# Reading a nanobody interface, change by change

Our target is a DUF469 family protein from Microvirga: MNNEPCDRRSGKPLSEYVKIVADELPIDAVGLWQIVPQGRLGFGFEGEALTDFVRRCIAELLSRGAVPVVGGGESEHEWIVQRQYGSTPEEIIDNVVREWLANGARDEDPGGLWFALREYVWMPPG

Our starting binder is a 114-residue nanobody: QVQLVESGGGLVQAEGSLRLSCLVSGDNFSSYVLGWYRQAPGKQREFVARIYRDGRTKYADSVRGRFTISKDNSKKTLYLQMGSLQPEDTAVYYCRLNDYGFYWGQGTQVTVSS

Predicted structure:
């Protein structure tokens, strides 16, 4: 029988977590620093399985209308769009994951990349 | 297992002040990213304030300048100092561990009367 992986602390199955991660978007942005440890420590994923989990979470966030962002620092803007990852979901996923893997597949830092709905995001003129 | 227990809510008059506390059980309190959220009746839960591992803070525009988030690592306690309270601040306030797992507390009611 198919027993999908479950979160070690909550018991939530993988498919439920992926939906919940995107349901967060109206409340607050979701960061890589939350996603990666959830895969590694919550579900016990390593290597390719961890990478696939990260891809799946990002895909769900983008499907809900989120865009990649970083915090605005000391500015008045909470989130600032990050356009360097591309314009299509596939490009964004591929480029974000490639960067993360190149940096050692780390658990990341809250000062790094997040995903937020466009209504919360400053899009500098350019 | 991480547990979050909010306290300090109550009834307060407009322009008043209140301090919320959140006791956090967990081994790595000083490294946690913690936040306050609130939910008014009939509305969606919304972000209020966040404190990062390095002590940097962020606030929702609606509370900036009136609320202060802080923490005491030795007491494993998160605080929200709320000043210049208005009836629009009436809500259940939740503390939240923003690390993996998205842990919530039970909430504490704040009611601001005019």
């Amino acid at each position: 029988m198919n027993n999908e992986p479950c979160d070690r602390r909550s018991g939530k199955p993988l498919s439920e977590y992926v939906k919940i991660v995107a349901d967060e978007l109206p409340i607050d942005a979701v960061g890589l620093w939350q996603i990666v440890p959830q895969g590694r420590l919550g579900f016990g994923f390593e290597g390719e399985a961890l990478t696939d989990f990260v891809r799946r979470c990002i895909a769900e966030l983008l499907s809900r209308g989120a865009v990649p962002v970083v915090g605005g620092g000391e500015s008045e803007h909470e989130w600032i769009v990050q356009r360097q990852y591309g314009s299509t979901p596939e490009e964004i996923i591929d480029n974000v994951v490639r960067e993360w893997l190149a940096n050692g597949a780390r658990d990341e830092d809250p000062g790094g990349l997040w995903f937020a709905l466009r209504e919360y995001v400053w899009m500098p003129p350019g | 297992q991480v547990q979050l227990v909010e306290s300090g809510g109550g009834l307060v008059q407009a322009e008043g002040s209140l301090r919320l506390s959140c006791l956090v059980s967990g081994d790595n309190f000083s490294s946690y990213v913690l936040g306050w959220y609130r939910q008014a009746p009939g509305k969606q839960r919304e972000f209020v304030a966040r404190i990062y591992r390095d002590g940097r803070t962020k606030y929702a525009d609606s509370v900036r300048g009136r609320f202060t988030i802080s923490k005491d690592n030795s007491k494993k306690t998160l605080y929200l100092q709320m000043g210049s309270l208005q009836p629009e601040d009436t809500a259940v306030y939740y503390c939240r561990l923003n690390d993996y797992g998205f842990y919530w507390g039970q909430g504490t009611q704040v009611t601001v009367s005019s």

The target's site combines acidic E24, D28 and E78 with nonpolar surfaces such as V21, I27, V30, W33 and P110. At the start, binder R50 in CDR2 forms a salt bridge with target D28, and binder R96 in CDR3 forms another with target E24. Binder V33, N98 and D99 gather around target W33.

All structures and binding outcomes here come from computational prediction, not measurement. Numbering runs sequentially along each chain, not by an antibody scheme. Each round changes the best binder so far, called the parent.

## 1. R50N and Y103E

What do R50N and Y103E do to binding strength? It is predicted to decrease.

Binder R50 pairs with target D28 and rests against target W114, while binder Y103 only grazes target R9. Short, neutral asparagine cannot keep a salt bridge, a plausible cost, though the variant has no reliable pose to inspect.

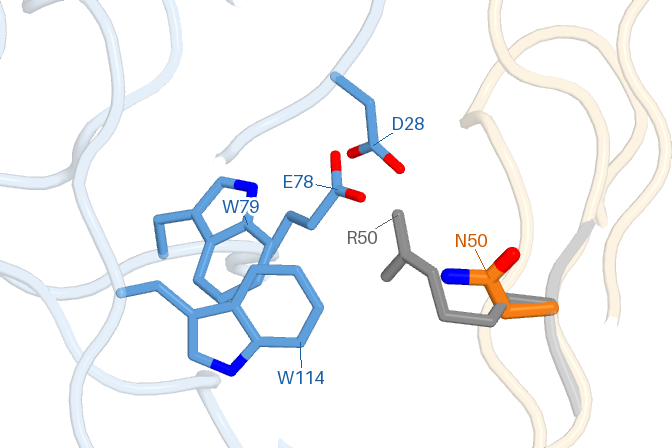
R50N is overlaid on the parent's pose, with the old side chain gray, the new one orange, and target D28, E78, W79 and W114 blue. Throughout, dashed lines are the polar contacts of just the one model drawn; some don't hold up in repeat predictions, and the text doesn't count them.

## 2. R96Y and D99F

Is the variant with R96Y and D99F tighter or looser than the parent? Far looser, by prediction.

Aromatic rings replace the charge facing target E24 and the aspartate lying against target W33. The new contacts are uncertain, so lost charge and added bulk both remain suspects.

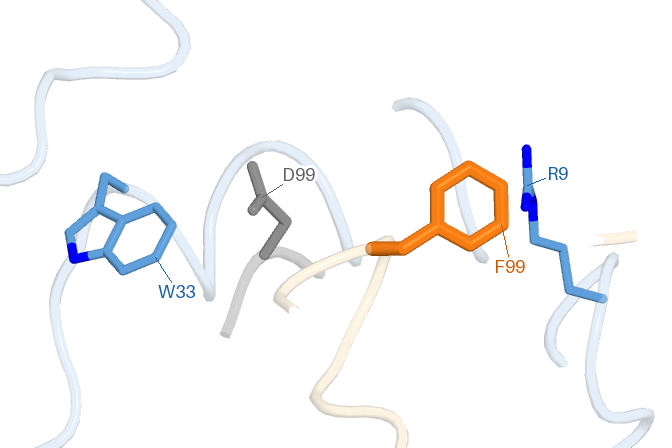
D99F is overlaid on the parent's pose beside target R9 and W33.

## 3. R96L and F102N

Do R96L and F102N leave affinity intact? No, predicted affinity drops sharply.

Leucine cannot pair with target E24, and asparagine offers little of the nonpolar surface that binder F102 sets against target Y17, E24 and Q34. Either loss could explain why the variant finds no convincing placement.

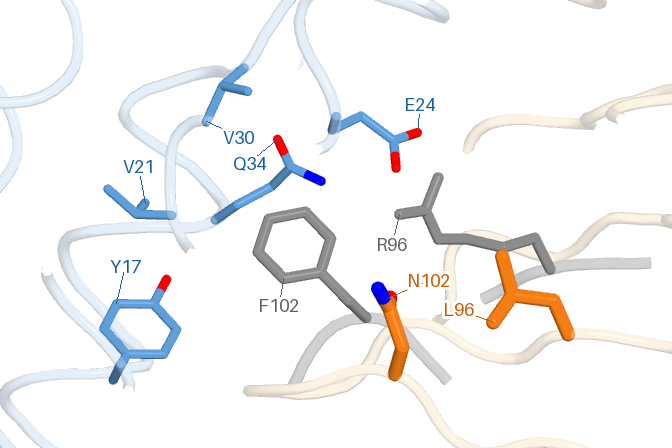
F102N and R96L appear with target Y17, V21, E24 and Q34.

## 4. K58R and N98L

How do K58R and N98L affect binding strength? It increases greatly in the prediction, and this variant becomes the parent.

Binder K58 hydrogen-bonds to the backbone of target G73. Arginine, with more donors, also reaches the backbones of target H77 and E78. Binder L98 keeps asparagine's packing on target W33 and its backbone hydrogen bond to target Q34, perhaps suiting the ring better. Binder W104 also gains contact with target I27. We cannot credit either change alone.

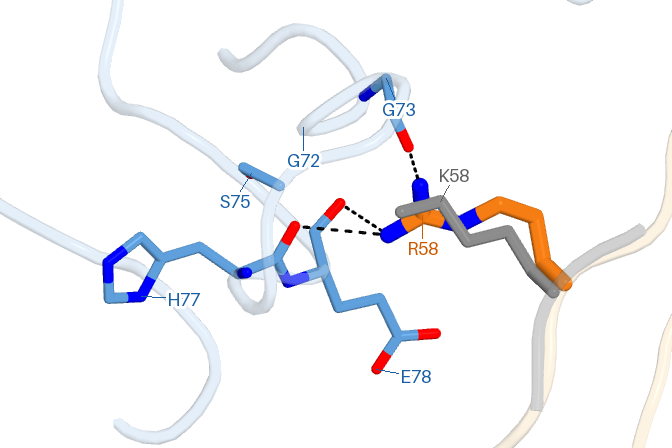
K58R appears with target G73, S75, H77 and E78.

## 5. V33F and R96Y

Do V33F and R96Y make a tighter or a looser binder? A much looser one is predicted.

Binder V33 in CDR1 sits against target W33, where phenylalanine may be too large. No dependable pose emerges to check that, but tyrosine again removes the charge facing target E24.

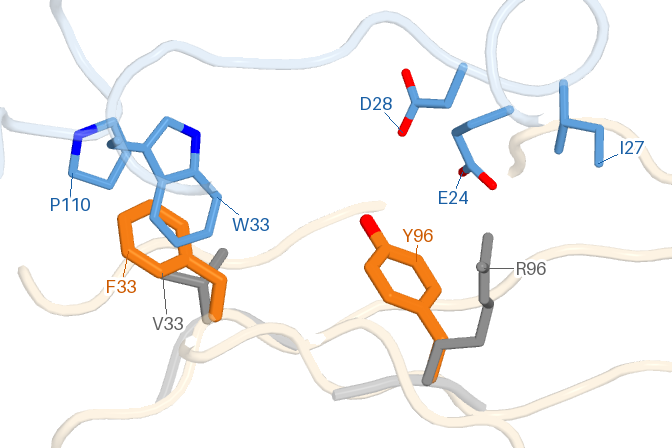
V33F and R96Y are overlaid on the parent's pose near target E24, D28, W33 and P110.

## 6. D99V and F102G

Does affinity hold with D99V and F102G? No, computed affinity falls steeply.

In the parent, D99 touches target W33, and F102 covers target Y17, V21, E24 and Q34. Glycine would probably leave that patch bare, although the variant's placement is uncertain and valine may contribute.

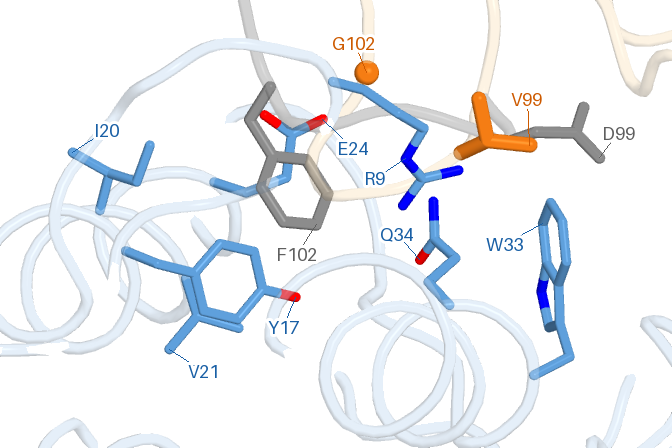
F102G and D99V are overlaid on the parent's pose near target Y17, V21, E24 and W33.

## 7. R53Y and G55D

What is the impact of R53Y and G55D? Predicted binding strength decreases.

Binder R53 only brushes target W33 and P110, whereas tyrosine packs against P110 and hydrogen-bonds to target D109. Binder position 55 makes no lasting contact either way. Binder R56 gains a salt bridge to target D109, but binder R58 loses its bonds to target G73 and H77, which may outweigh the gains.

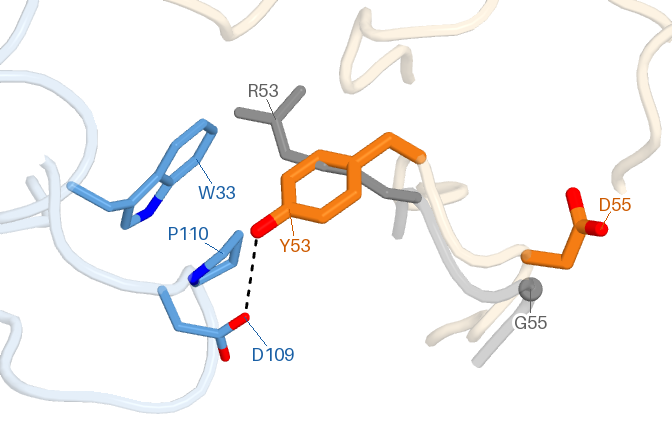
R53Y and G55D appear with target W33, D109 and P110.

## 8. Y52R and F102L

With Y52R and F102L, is binding tighter or looser? Far looser, the model predicts.

Both changes remove rings: binder Y52 lies against target P110, and binder F102 against the patch around target V21. Flat faces may fit these surfaces better, though there is no trustworthy pose to confirm it.

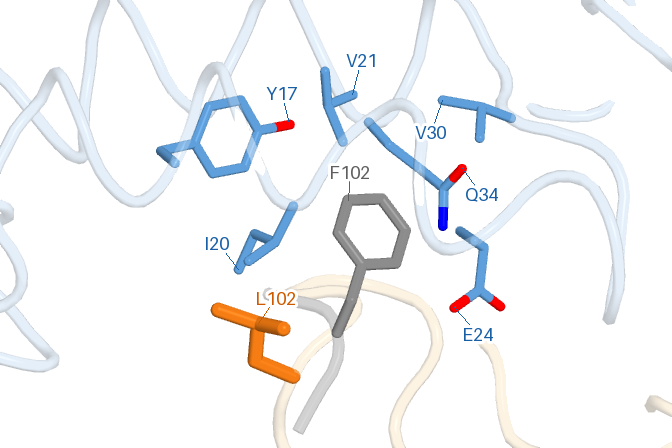
F102L is overlaid on the parent's pose among target Y17, V21, E24 and Q34.

## 9. R96M and Y103M

Is affinity preserved by R96M and Y103M? No, predicted affinity drops a long way.

Binder M96 merely grazes target E24, suggesting that length without charge is a poor substitute for the salt bridge. Meanwhile, binder position 103 trades packing on target K12 for a faint touch on target S10.

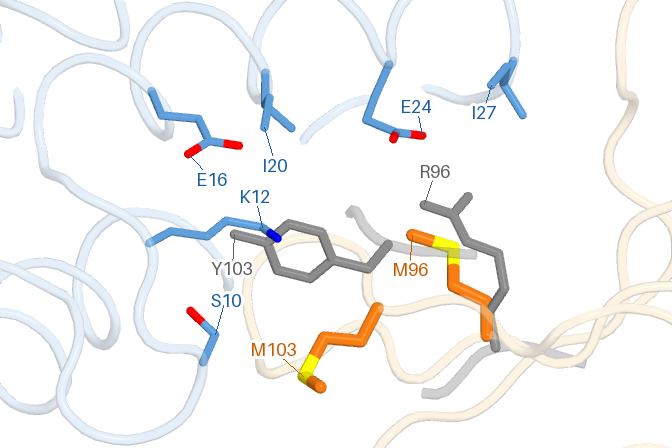
Y103M and R96M appear with target S10, K12 and E24.

## 10. R50P and G101Q

How does binding strength respond to R50P and G101Q? It is expected to decrease.

Binder Q101 packs against target Q34, where glycine only skimmed target Q38. Proline, however, gives up arginine's contacts with target D28 and W114 and may distort the strand. Binder R58 also loses its bonds to target G73 and H77, and binder F102 leaves target V21.

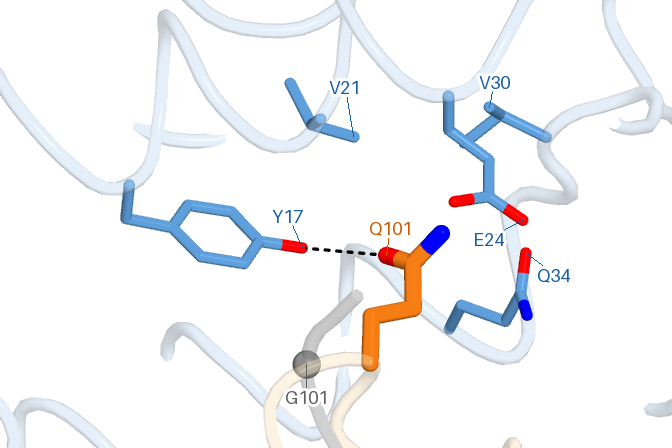
G101Q appears with target V21, V30 and Q34.

## 11. R56G and D99E

Do R56G and D99E tighten or loosen binding? Neither; predicted affinity roughly matches that of the parent, which stays.

Binder position 56 has no stable contact before or after, and E99 rests on target W33 just as aspartate does. Trimming an idle side chain and lengthening an acid seem to disturb little.

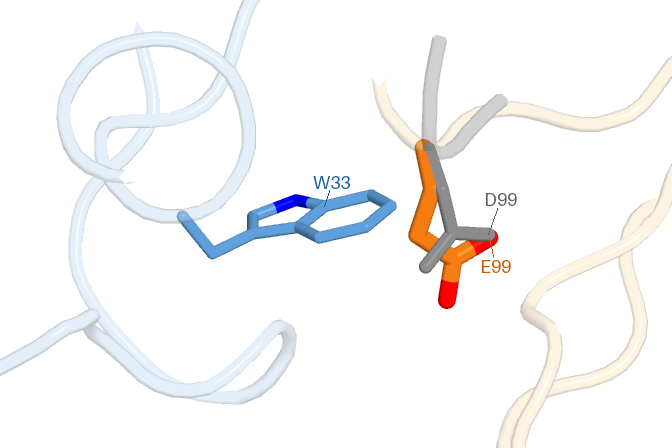
D99E appears beside target W33.

## 12. R50P and Y103Q

Do R50P and Y103Q keep affinity where it is? No, modelled affinity drops.

Neither new residue holds the target, so their predecessors' contacts with target D28, W114 and K12 disappear. Binder R58 forms salt bridges with target D28 and E78 but releases G73, while binder Y37 and R45 lose packing on target D28 and I27, respectively. The replacement bridges apparently do not compensate.

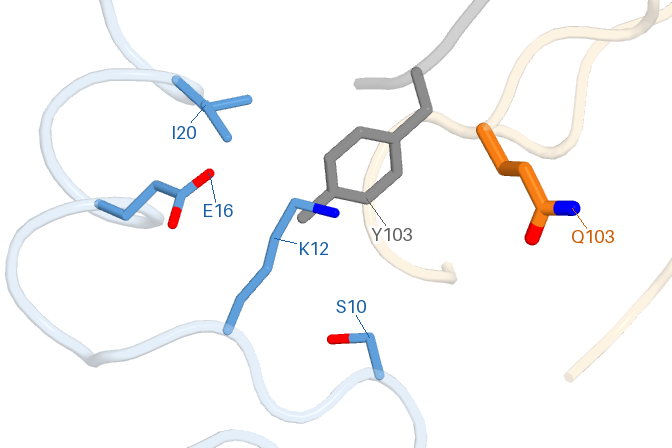
Y103Q appears with target S10, K12, E16 and I20.

## 13. R96G and F102Y

What happens to binding strength with R96G and F102Y? It is predicted to decrease greatly.

Glycine abandons the salt bridge to target E24. Binder Y102 still touches E24 and hydrogen-bonds to target Q34, but no longer covers target Y17 or V21. Its hydroxyl may suit that patch poorly, though the missing charge could be enough.

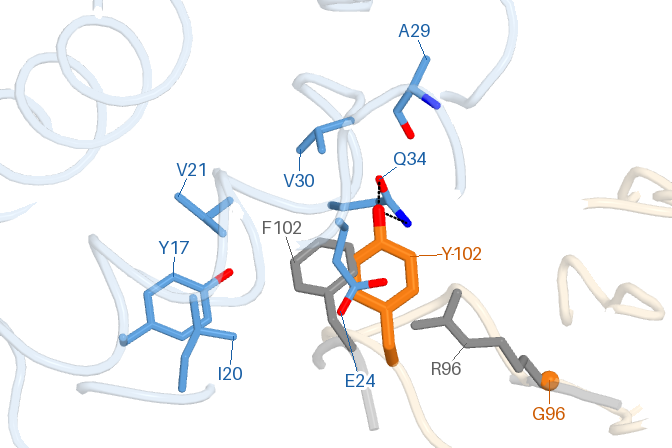
F102Y and R96G appear with target Y17, V21, E24 and Q34.

## 14. D99Y and Y103V

Is the binder tighter or looser after D99Y and Y103V? Looser, as computed.

Binder position 99 moves from target W33 to P37, and the shorter V103 loses target K12. Binder R64 gains a bond to the backbone of target E76, but binder R58 releases target H77 and binder F102 leaves target Q34. The new contacts seem worth less than the old.

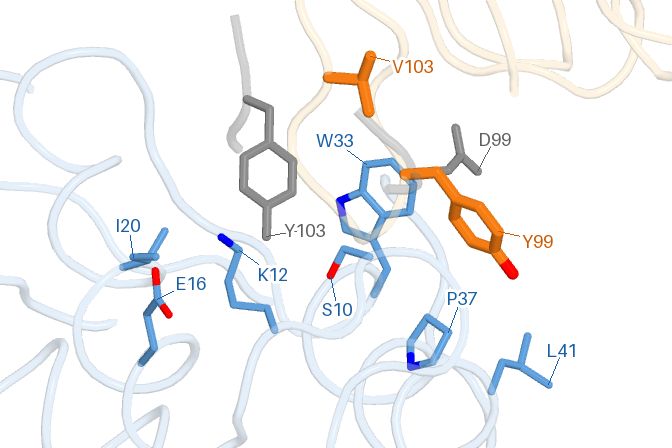
D99Y and Y103V appear with target K12, W33 and P37.

## 15. R96K and G101L

Do R96K and G101L leave affinity unchanged? No, predicted affinity increases, and both changes enter the parent.

Lysine keeps the salt bridge to target E24, unlike the uncharged replacements, suggesting that charge is what matters there. Binder L101 packs against target V21, V30 and Q34, supplying nonpolar surface that glycine lacks. Binder F102 shifts off target Y17, V21 and Q34, gaining contact with target D23 and a backbone hydrogen bond to E24. This fuller coverage may help, but the two changes are not tested separately.

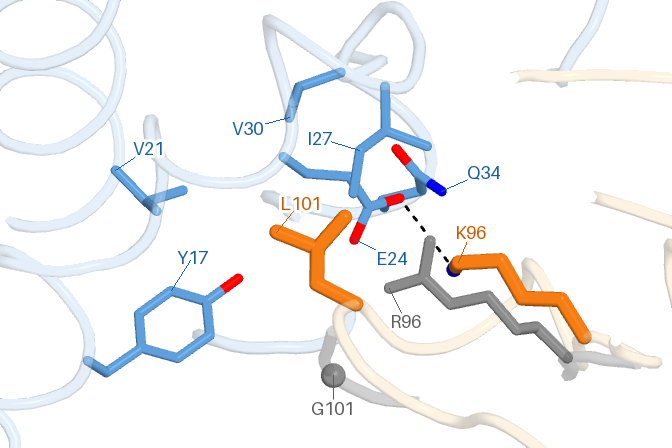
G101L and R96K appear with target V21, E24, V30 and Q34.

## 16. R53K and L98Y

What effect do R53K and L98Y have? Predicted binding strength decreases sharply.

Binder K53 keeps arginine's contact with target P110. Binder Y98 stays on target W33 and reaches target D28, but loses the backbone bond to target Q34. Binder D99 leaves target W33, and binder L101 leaves target V21 and V30, suggesting that the larger ring displaces the loop.

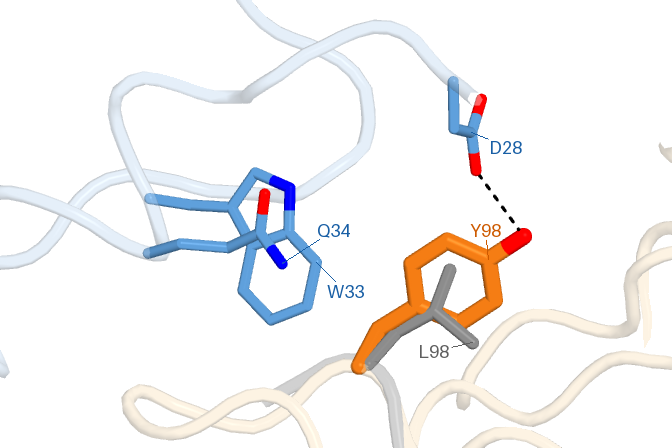
L98Y appears with target D28, W33 and Q34.

## 17. L101V and F102P

Does affinity stay intact with L101V and F102P? No, it falls steeply in the prediction.

Binder V101 touches target R9 instead of the V21 patch, and binder P102 loses phenylalanine's hold on target I20, D23 and E24. Proline restricts the backbone and lacks an amide hydrogen, so it may reshape the loop. Binder L98 also loses its bond to target Q34, and new contacts, including a salt bridge from binder K96 to target D28, apparently fall short.

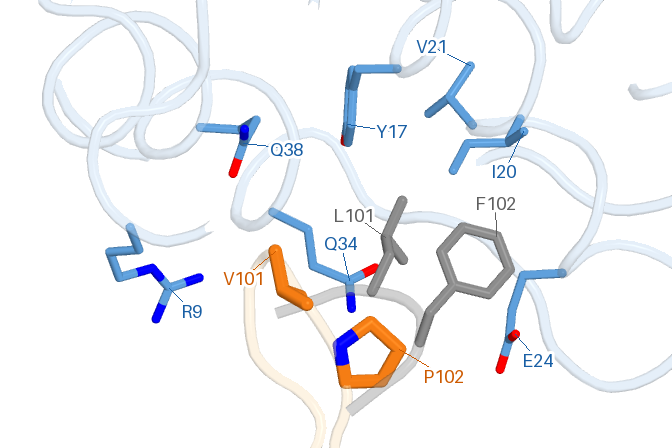
L101V and F102P appear with target R9, I20, V21, E24 and Q34.

## What this target wants

The best design carries K58R, R96K, N98L and G101L and is predicted to bind far better than the start: QVQLVESGGGLVQAEGSLRLSCLVSGDNFSSYVLGWYRQAPGKQREFVARIYRDGRTRYADSVRGRFTISKDNSKKTLYLQMGSLQPEDTAVYYCKLLDYLFYWGQGTQVTVSS

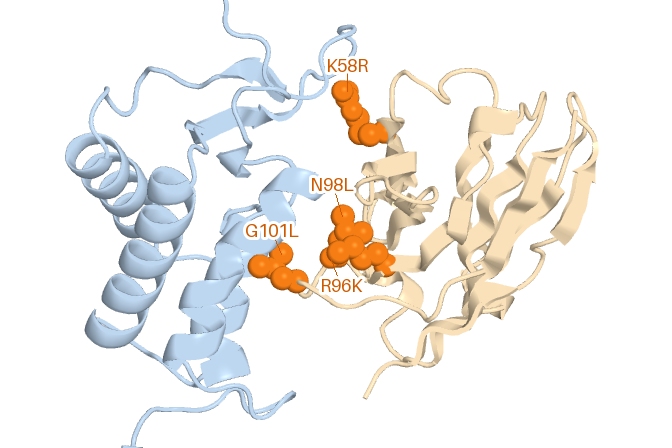
The final complex shows the target in pale blue and the binder in pale orange, with side chains that differ from the start as orange spheres.

The predictions favor positive side chains facing the target's acids: binder R50 against target D28 and E78, and lysine or arginine at binder position 96 against target E24. They also favor arginine at binder position 58, bonding to the backbone of target G73 and H77.

Around these, they favor closely fitted nonpolar surfaces. Binder V33 and L98 meet target W33, binder L101 covers target V21 and V30, and binder F102 lies along target I20, D23 and E24. The binder's framework residues Y37, R45 and W104 gather on target I27, while its Y52 and R53 rest on target P110. Either acid appears acceptable at binder position 99.

Because the changes come in pairs, rules for single positions remain inferences. With that caution, the predictions favor binders that avoid losing the charge at 50 or 96, placing aromatic bulk at 33, 98 or 99, or replacing F102 or Y103.